The target is a DUF5753 domain-containing protein from Actinomycetes, possibly just one domain of it.

Target sequence: MGVDVVLVRVERKGTSPKRRHARQVAVVLDTQDRFARLCVSSSLPMLSRADPYGTLVLTRQETNQFVSEVEAESVRSEDPELKDLLGEVLGLARCCEAQEGSELRLEGD

Starting nanobody, numbered sequentially along the chain: EVQLVESGGGLVQAGGSLRLSCVASGITRDLNNMAWYRQPPGNERDWVATILPRITIYADSVKGRFTVSRDNAKNTLYLQMNSLEPEDTATYYCWDLWYDIWGQGTLVTVSS

Here is the predicted structure of the unmutated complex.
Amino acid sequence: MGVDVVLVRVERKGTSPKRRHARQVAVVLDTQDRFARLCVSSSLPMLSRADPYGTLVLTRQETNQFVSEVEAESVRSEDPELKDLLGEVLGLARCCEAQEGSELRLEGD
Amino acid sequence: EVQLVESGGGLVQAGGSLRLSCVASGITRDLNNMAWYRQPPGNERDWVATILPRITIYADSVKGRFTVSRDNAKNTLYLQMNSLEPEDTATYYCWDLWYDIWGQGTLVTVSS
């Protein structure tokens, strides 16, 4: 039931609009379902959209809101393991914001 | 008190190399979740690279030419810059994600 956070670079190959090539650049694995449990219990706009049984792809604008929510949860948390995980998630999300052609994906099972 | 101080900037010809240092004081965590940014003259600050516990991620414009490393014994983050181009001319900053603290910057000038 974990929700992994994946930074992806997307490029179009050839002239076909349906030919896109995605390359996984980095992943933060949701061991022990800590991030999934946070998402499922959240009422925040981006975190609450995560699907532990599917994939959510965030746009760059949506990633900006996601960053704000992860920062807020990191400040609130008293669990050091969750704080460490959220720090890694935040790092990937900021890389996504920083470079065009990136996607942040929240990948459930 | 957390403080970041960059050094190693200077004038170099195109094709040359420089190594920048960022000495971090007051940080009690491992040197992770930190980044290098640069600000070209007259432009906005651009992301260069981010170091996370298990991976380092680079902007496409520097990938293959720049390498981030760290020396935890010296509390120092490094940026090795090879095959420098005039477009790499900028003030380079290190940034700590957790403390939201920037260094003062070090100027790199690449001449053709």

All structures and binding outcomes here are computed predictions, with no measurements behind them.

Round 1 tries Y58R in the binder's CDR2, where Tyr58 only grazes the target's Gln99. Computed binding holds steady, and the starting design remains the baseline. Arg58 merely brushes the target's Arg9, while elsewhere one salt bridge is traded for another. Neither side chain engages much, which probably explains the tolerance.

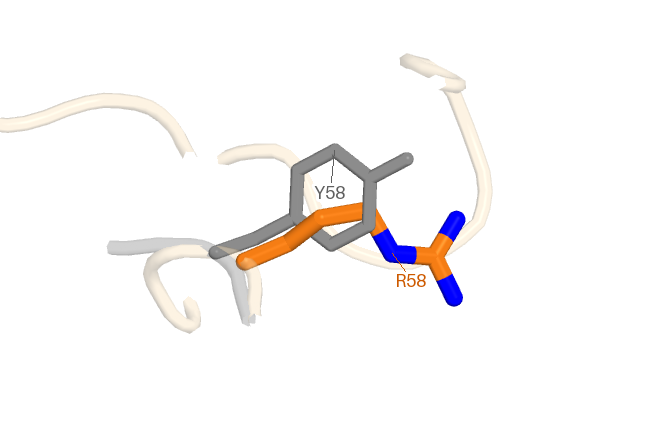
Y58R, with no target residue close enough to draw; close-ups show old side chains in gray, new ones in orange and target residues in blue. Throughout, dashed lines are the polar contacts of just the one model drawn; a bond that most other predictions lack is treated as absent in the text.

Round 2 makes R29K in CDR1, replacing an arginine that forms a salt bridge with the target's Asp84. Computed binding barely moves, so Arg29 stays. Lysine keeps the charge but finds no lasting contact, suggesting that this bridge contributes little.

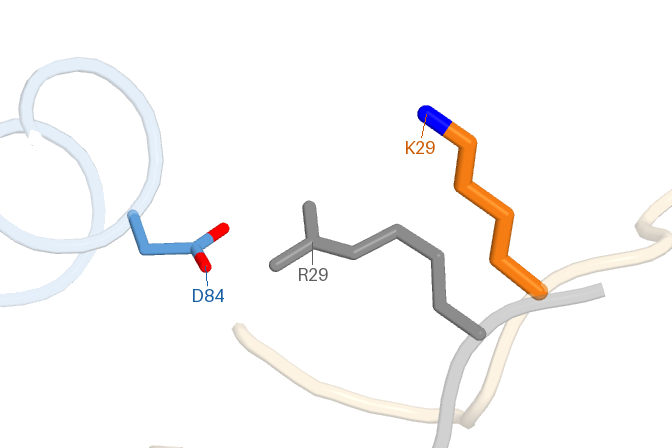
R29K beside the target's Asp84.

Round 3 combines T50R/A59S in CDR2. Thr50 rests on the target's Cys95, and Ala59 skims its Gln99. Computed binding goes down sharply, and both mutations are dropped. The model cannot place this variant reliably. A long, charged arginine may not fit against the helix, though the pair cannot be separated here.

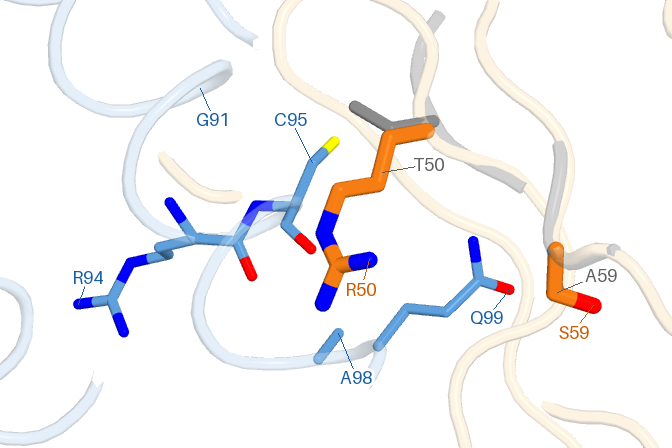
T50R/A59S laid onto the baseline pose, near the target's Gly91, Arg94, Cys95, Ala98 and Gln99.

In round 4, L52F alters the CDR2 leucine lying against the target's Gly91. The result is a steep fall in computed binding, and Leu52 is retained. No dependable pose emerges. Glycine lets a partner come very close to a helix, and a rigid ring may be too bulky at that distance.

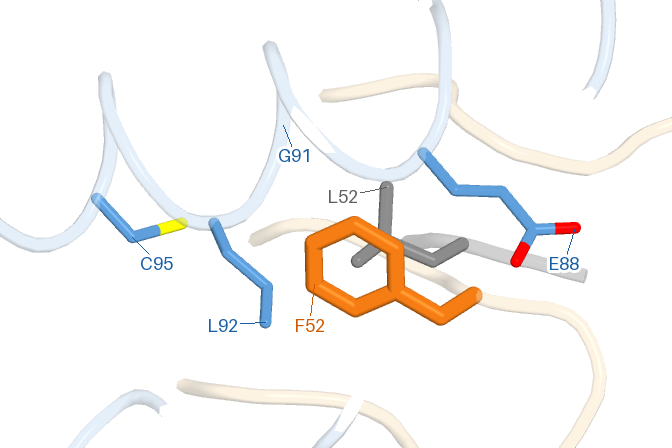
L52F with the target's Glu88, Gly91, Leu92 and Cys95.

Round 5 tests I55F/I57F in CDR2. Ile55 touches the target's Ala26, while Ile57 sits against its Leu7 and Cys95. Computed binding goes down, and the baseline stands. Phe55 still meets Ala26, and Phe57 covers the target's Leu7, Val25, Ala26 and Leu92 but leaves Cys95. The binder's Asp60 also loses packing and a backbone hydrogen bond with the target's Gln99, so the added bulk may disturb the neighbouring fit.

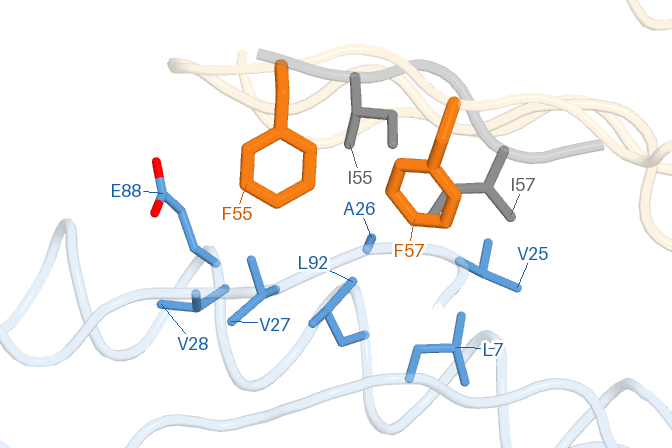
I55F/I57F among the target's Leu7, Val25 to Val28, Glu88 and Leu92.

Round 6 brings N33T/P53R. Asn33 in CDR1 hydrogen-bonds to the backbone of the target's Gly87, and Pro53 in CDR2 leans on its Glu88. Computed binding goes up, making this the new baseline. Thr33 packs against Gly87 and Glu88, Arg53 hydrogen-bonds to Glu88 through its backbone, and the binder's Leu52 now reaches Glu88 too. Replacing proline frees a backbone NH, and arginine suits an acidic patch, but either mutation could be responsible.

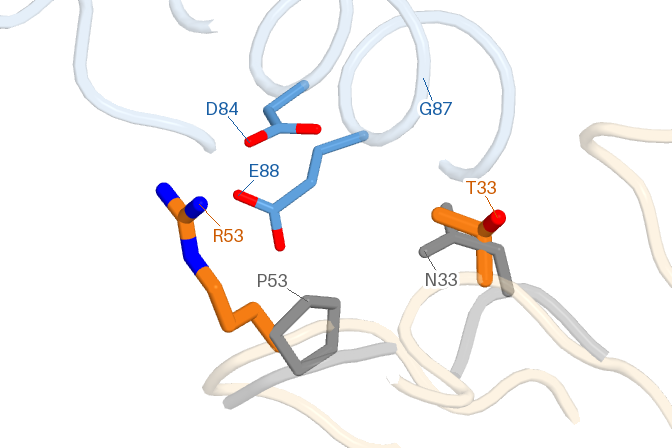
N33T/P53R near the target's Asp84, Gly87 and Glu88.

Round 7 returns to L52F, with Leu52 now nestled against the target's Glu88 and Leu92. Computed binding again plunges, and the mutation is discarded. Once more the pose is uncertain, and the repeat on a second baseline strengthens the inference that a ring does not fit.

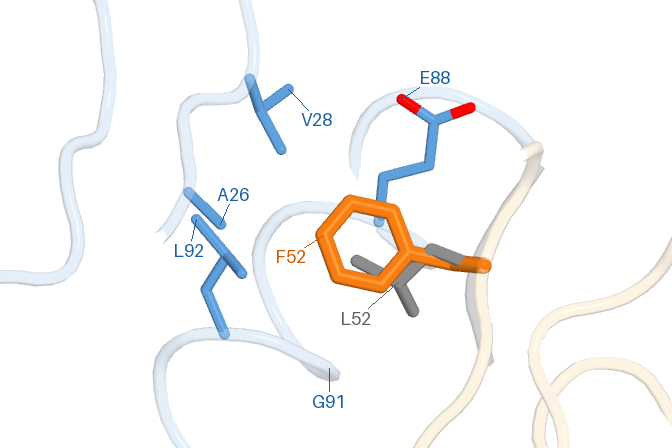
L52F with the target's Ala26, Val28, Glu88, Gly91 and Leu92.

Round 8 pairs I57K/W98Y. Ile57 contacts the target's Leu7, Ala26 and Cys95, and Trp98 in CDR3 lies on its Lys83. Computed binding goes far down, so neither is kept. No pose is trustworthy enough to read. Burying lysine's charge in a nonpolar patch is a plausible cause, although this round does not isolate it.

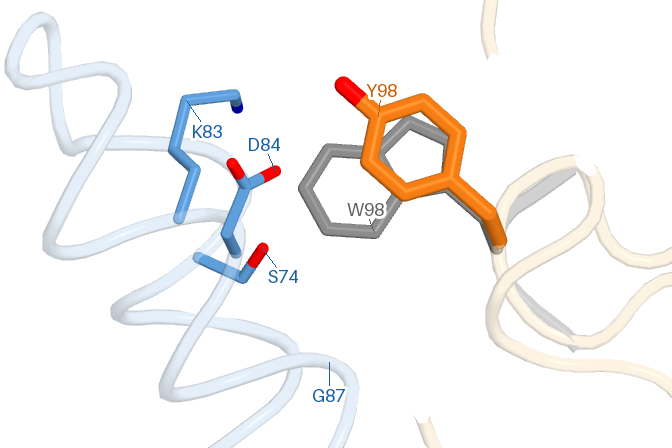
W98Y from the I57K/W98Y variant laid onto the baseline pose, near the target's Ser74, Lys83, Asp84 and Gly87.

Round 9 applies T50W to the threonine resting on the target's Cys95. A large drop in computed binding follows, and Thr50 stays. Trp50 reaches the target's Leu7, Cys95 and Gln99, but the whole binder shifts. Despite some new contacts, its Trp47 leaves Cys95, Thr33 leaves the target's Glu88, and Arg29 loses its salt bridge. The indole seems to act as a wedge in a tight space.

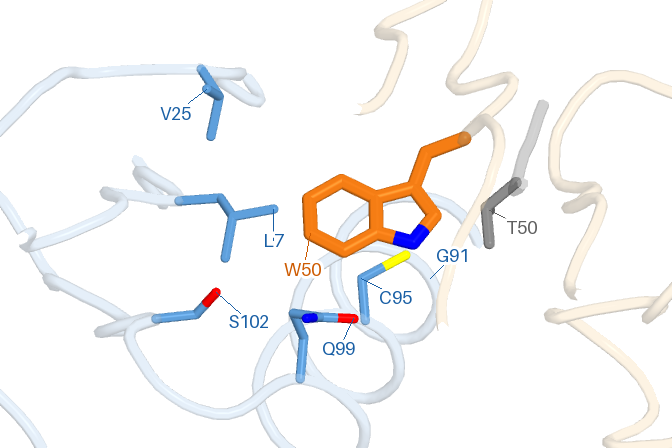
T50W among the target's Leu7, Val25, Gly91, Cys95, Gln99 and Ser102.

Round 10 introduces I55W, where the isoleucine touches only the target's Ala26. Computed binding goes up, and Trp55 joins the baseline. It spreads across the target's Val25, Ala26 and Val27 and hydrogen-bonds to the Val27 backbone. Tryptophan likely suits this strand because it offers both a broad nonpolar face and a ring NH, a donor that isoleucine and phenylalanine side chains lack.

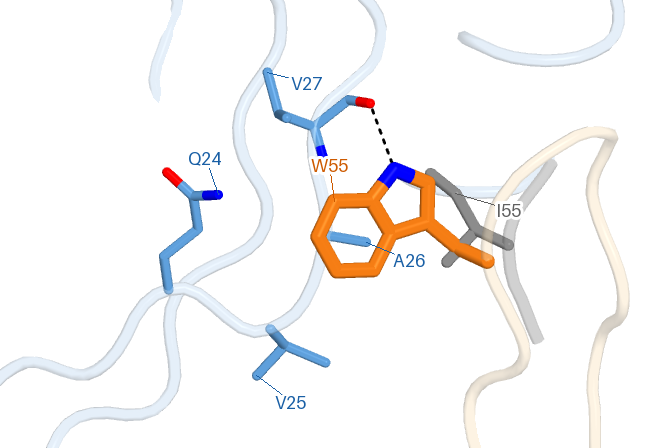
I55W beside the target's Gln24, Val25, Ala26 and Val27.

Round 11 makes W55I/L97D. Trp55 holds that strand, while Leu97 in CDR3 lightly brushes the target's Leu90, Gly91 and Arg94. Computed binding goes down heavily, leaving the baseline as it was. Ile55 retreats to Ala26 alone, and Asp97 forms a salt bridge with Arg94. Undoing the previous gain probably explains part of the loss, and the new bridge does not rescue it.

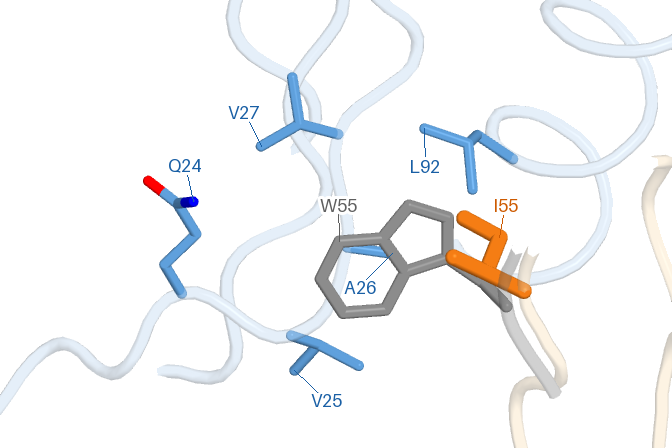
W55I from W55I/L97D, with the target's Gln24 to Val27 and Leu92.

In round 12, L52N/W98S replaces the residues packed on the target's Glu88 and Leu92 (Leu52) and on its Lys83 (Trp98). Computed binding collapses, and both are set aside. The model finds no convincing pose. Each mutation swaps a hydrophobic side chain for a smaller polar one, so lost packing at either site could be the cause.

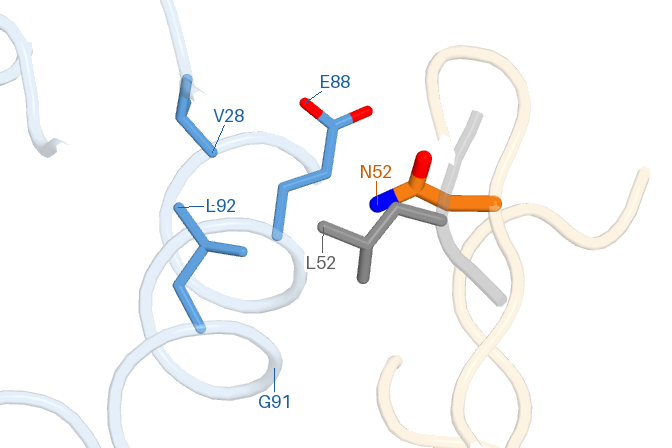
L52N from L52N/W98S, with the target's Val28, Glu88, Gly91 and Leu92.

Round 13 tries R29N/W55M, changing the arginine paired with the target's Asp84 and the tryptophan covering its Val25 to Val27. The baseline stays, as computed binding goes down steeply. Asn29 has no stable partner, and Met55 only grazes Ala26 and Val27, without the hydrogen bond. Since R29K lost the same salt bridge harmlessly, W55M is the likelier cause.

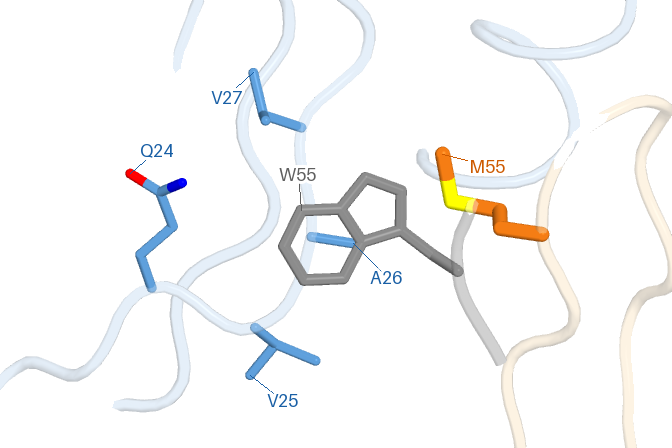
W55M from R29N/W55M, beside the target's Gln24 to Val27.

Round 14 takes A59S alone, at the alanine skimming the target's Gln99. Computed binding is essentially unchanged, and Ala59 is kept. Serine makes the same faint contact. Although the baseline has changed since round 3, this points to T50R as the source of that loss.

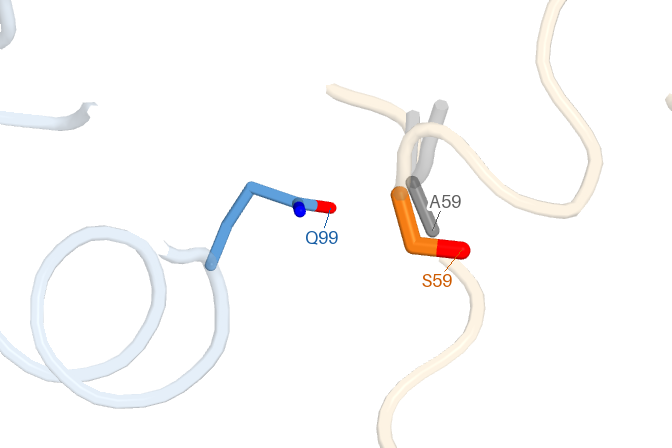
A59S beside the target's Gln99.

Round 15 combines R53H/L97R. Arg53 packs and hydrogen-bonds with the target's Glu88, and Leu97 lies loosely by its Leu90, Gly91 and Arg94. Computed binding tumbles, and neither mutation carries forward. Without a reliable pose, the cause is open: histidine gives up most of the positive charge near Glu88, while Arg97 could be repelled by Arg94.

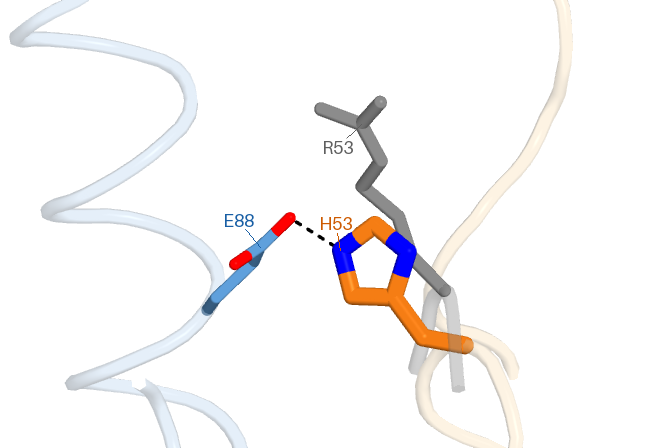
R53H from R53H/L97R, beside the target's Glu88.

Round 16 makes W98Y by itself, at the tryptophan lying on the target's Lys83. Computed binding goes up, and the variant becomes the baseline. Tyr98 packs on both Lys83 and the target's Asp84. In CDR1, Asn32 gains a hydrogen bond to Asp84, while Arg29 and Thr33 pick up the target's Pro80 and Gly87, respectively. The slimmer ring may let both loops settle against the helix. The result also implicates I57K in round 8.

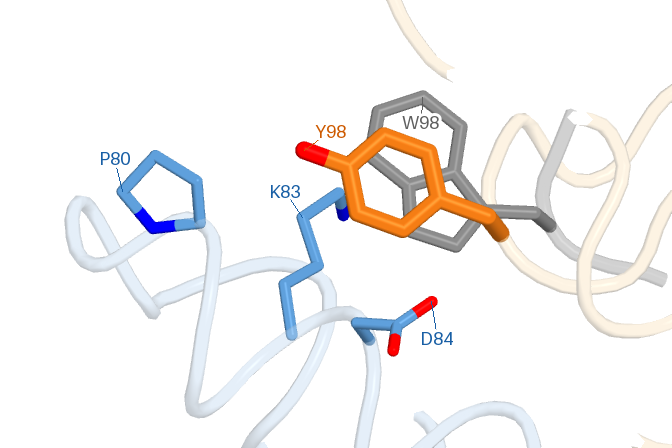
W98Y with the target's Pro80, Lys83 and Asp84.

The best design carries N33T/P53R/I55W/W98Y. Its computed binding is far above that of the start, and its interface is modelled with confidence.

Final sequence: EVQLVESGGGLVQAGGSLRLSCVASGITRDLNTMAWYRQPPGNERDWVATILRRWTIYADSVKGRFTVSRDNAKNTLYLQMNSLEPEDTATYYCWDLYYDIWGQGTLVTVSS

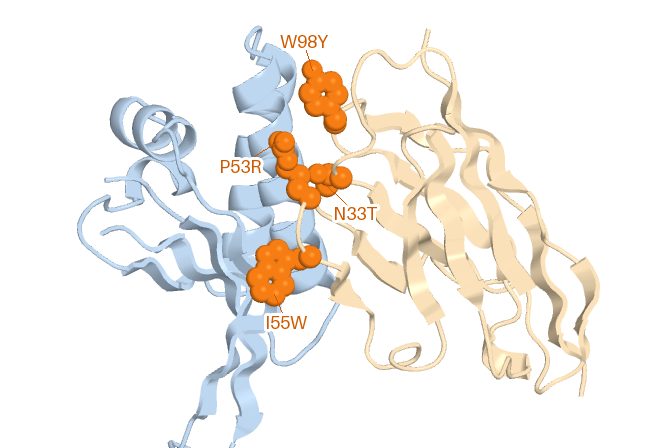
The final complex, with the target in pale blue, the binder in pale orange and the side chains that differ from the start as orange spheres.

The predictions favor a binder that lies along the target's helix from Pro80 to Ala98 and reaches onto the neighbouring strands. Two preferences are supported by single mutations: tryptophan at binder position 55, to cover the target's Val25 to Val27 and bond to its backbone, and tyrosine at 98, against its Lys83 and Asp84. Around the target's acidic Asp84 and Glu88, Thr33 and Arg53 are favored as a pair, with Arg53 forming a salt bridge to Asp84 in the final model.

The middle of the interface appears to need a close fit: a small residue at binder position 50 and aliphatic ones at 52 and 57, facing the target's Leu7, Leu92 and Cys95. The binder's Trp47, Asp60 and Trp95 also make contacts but are never varied, while positions 29, 58 and 59 tolerate the single changes tried. The predictions argue against bulk at 50 or 52 and against giving up Trp55. More tentatively, since the evidence comes from paired mutations, they disfavor charge at 57 or 97 and small polar residues at 52 or 98.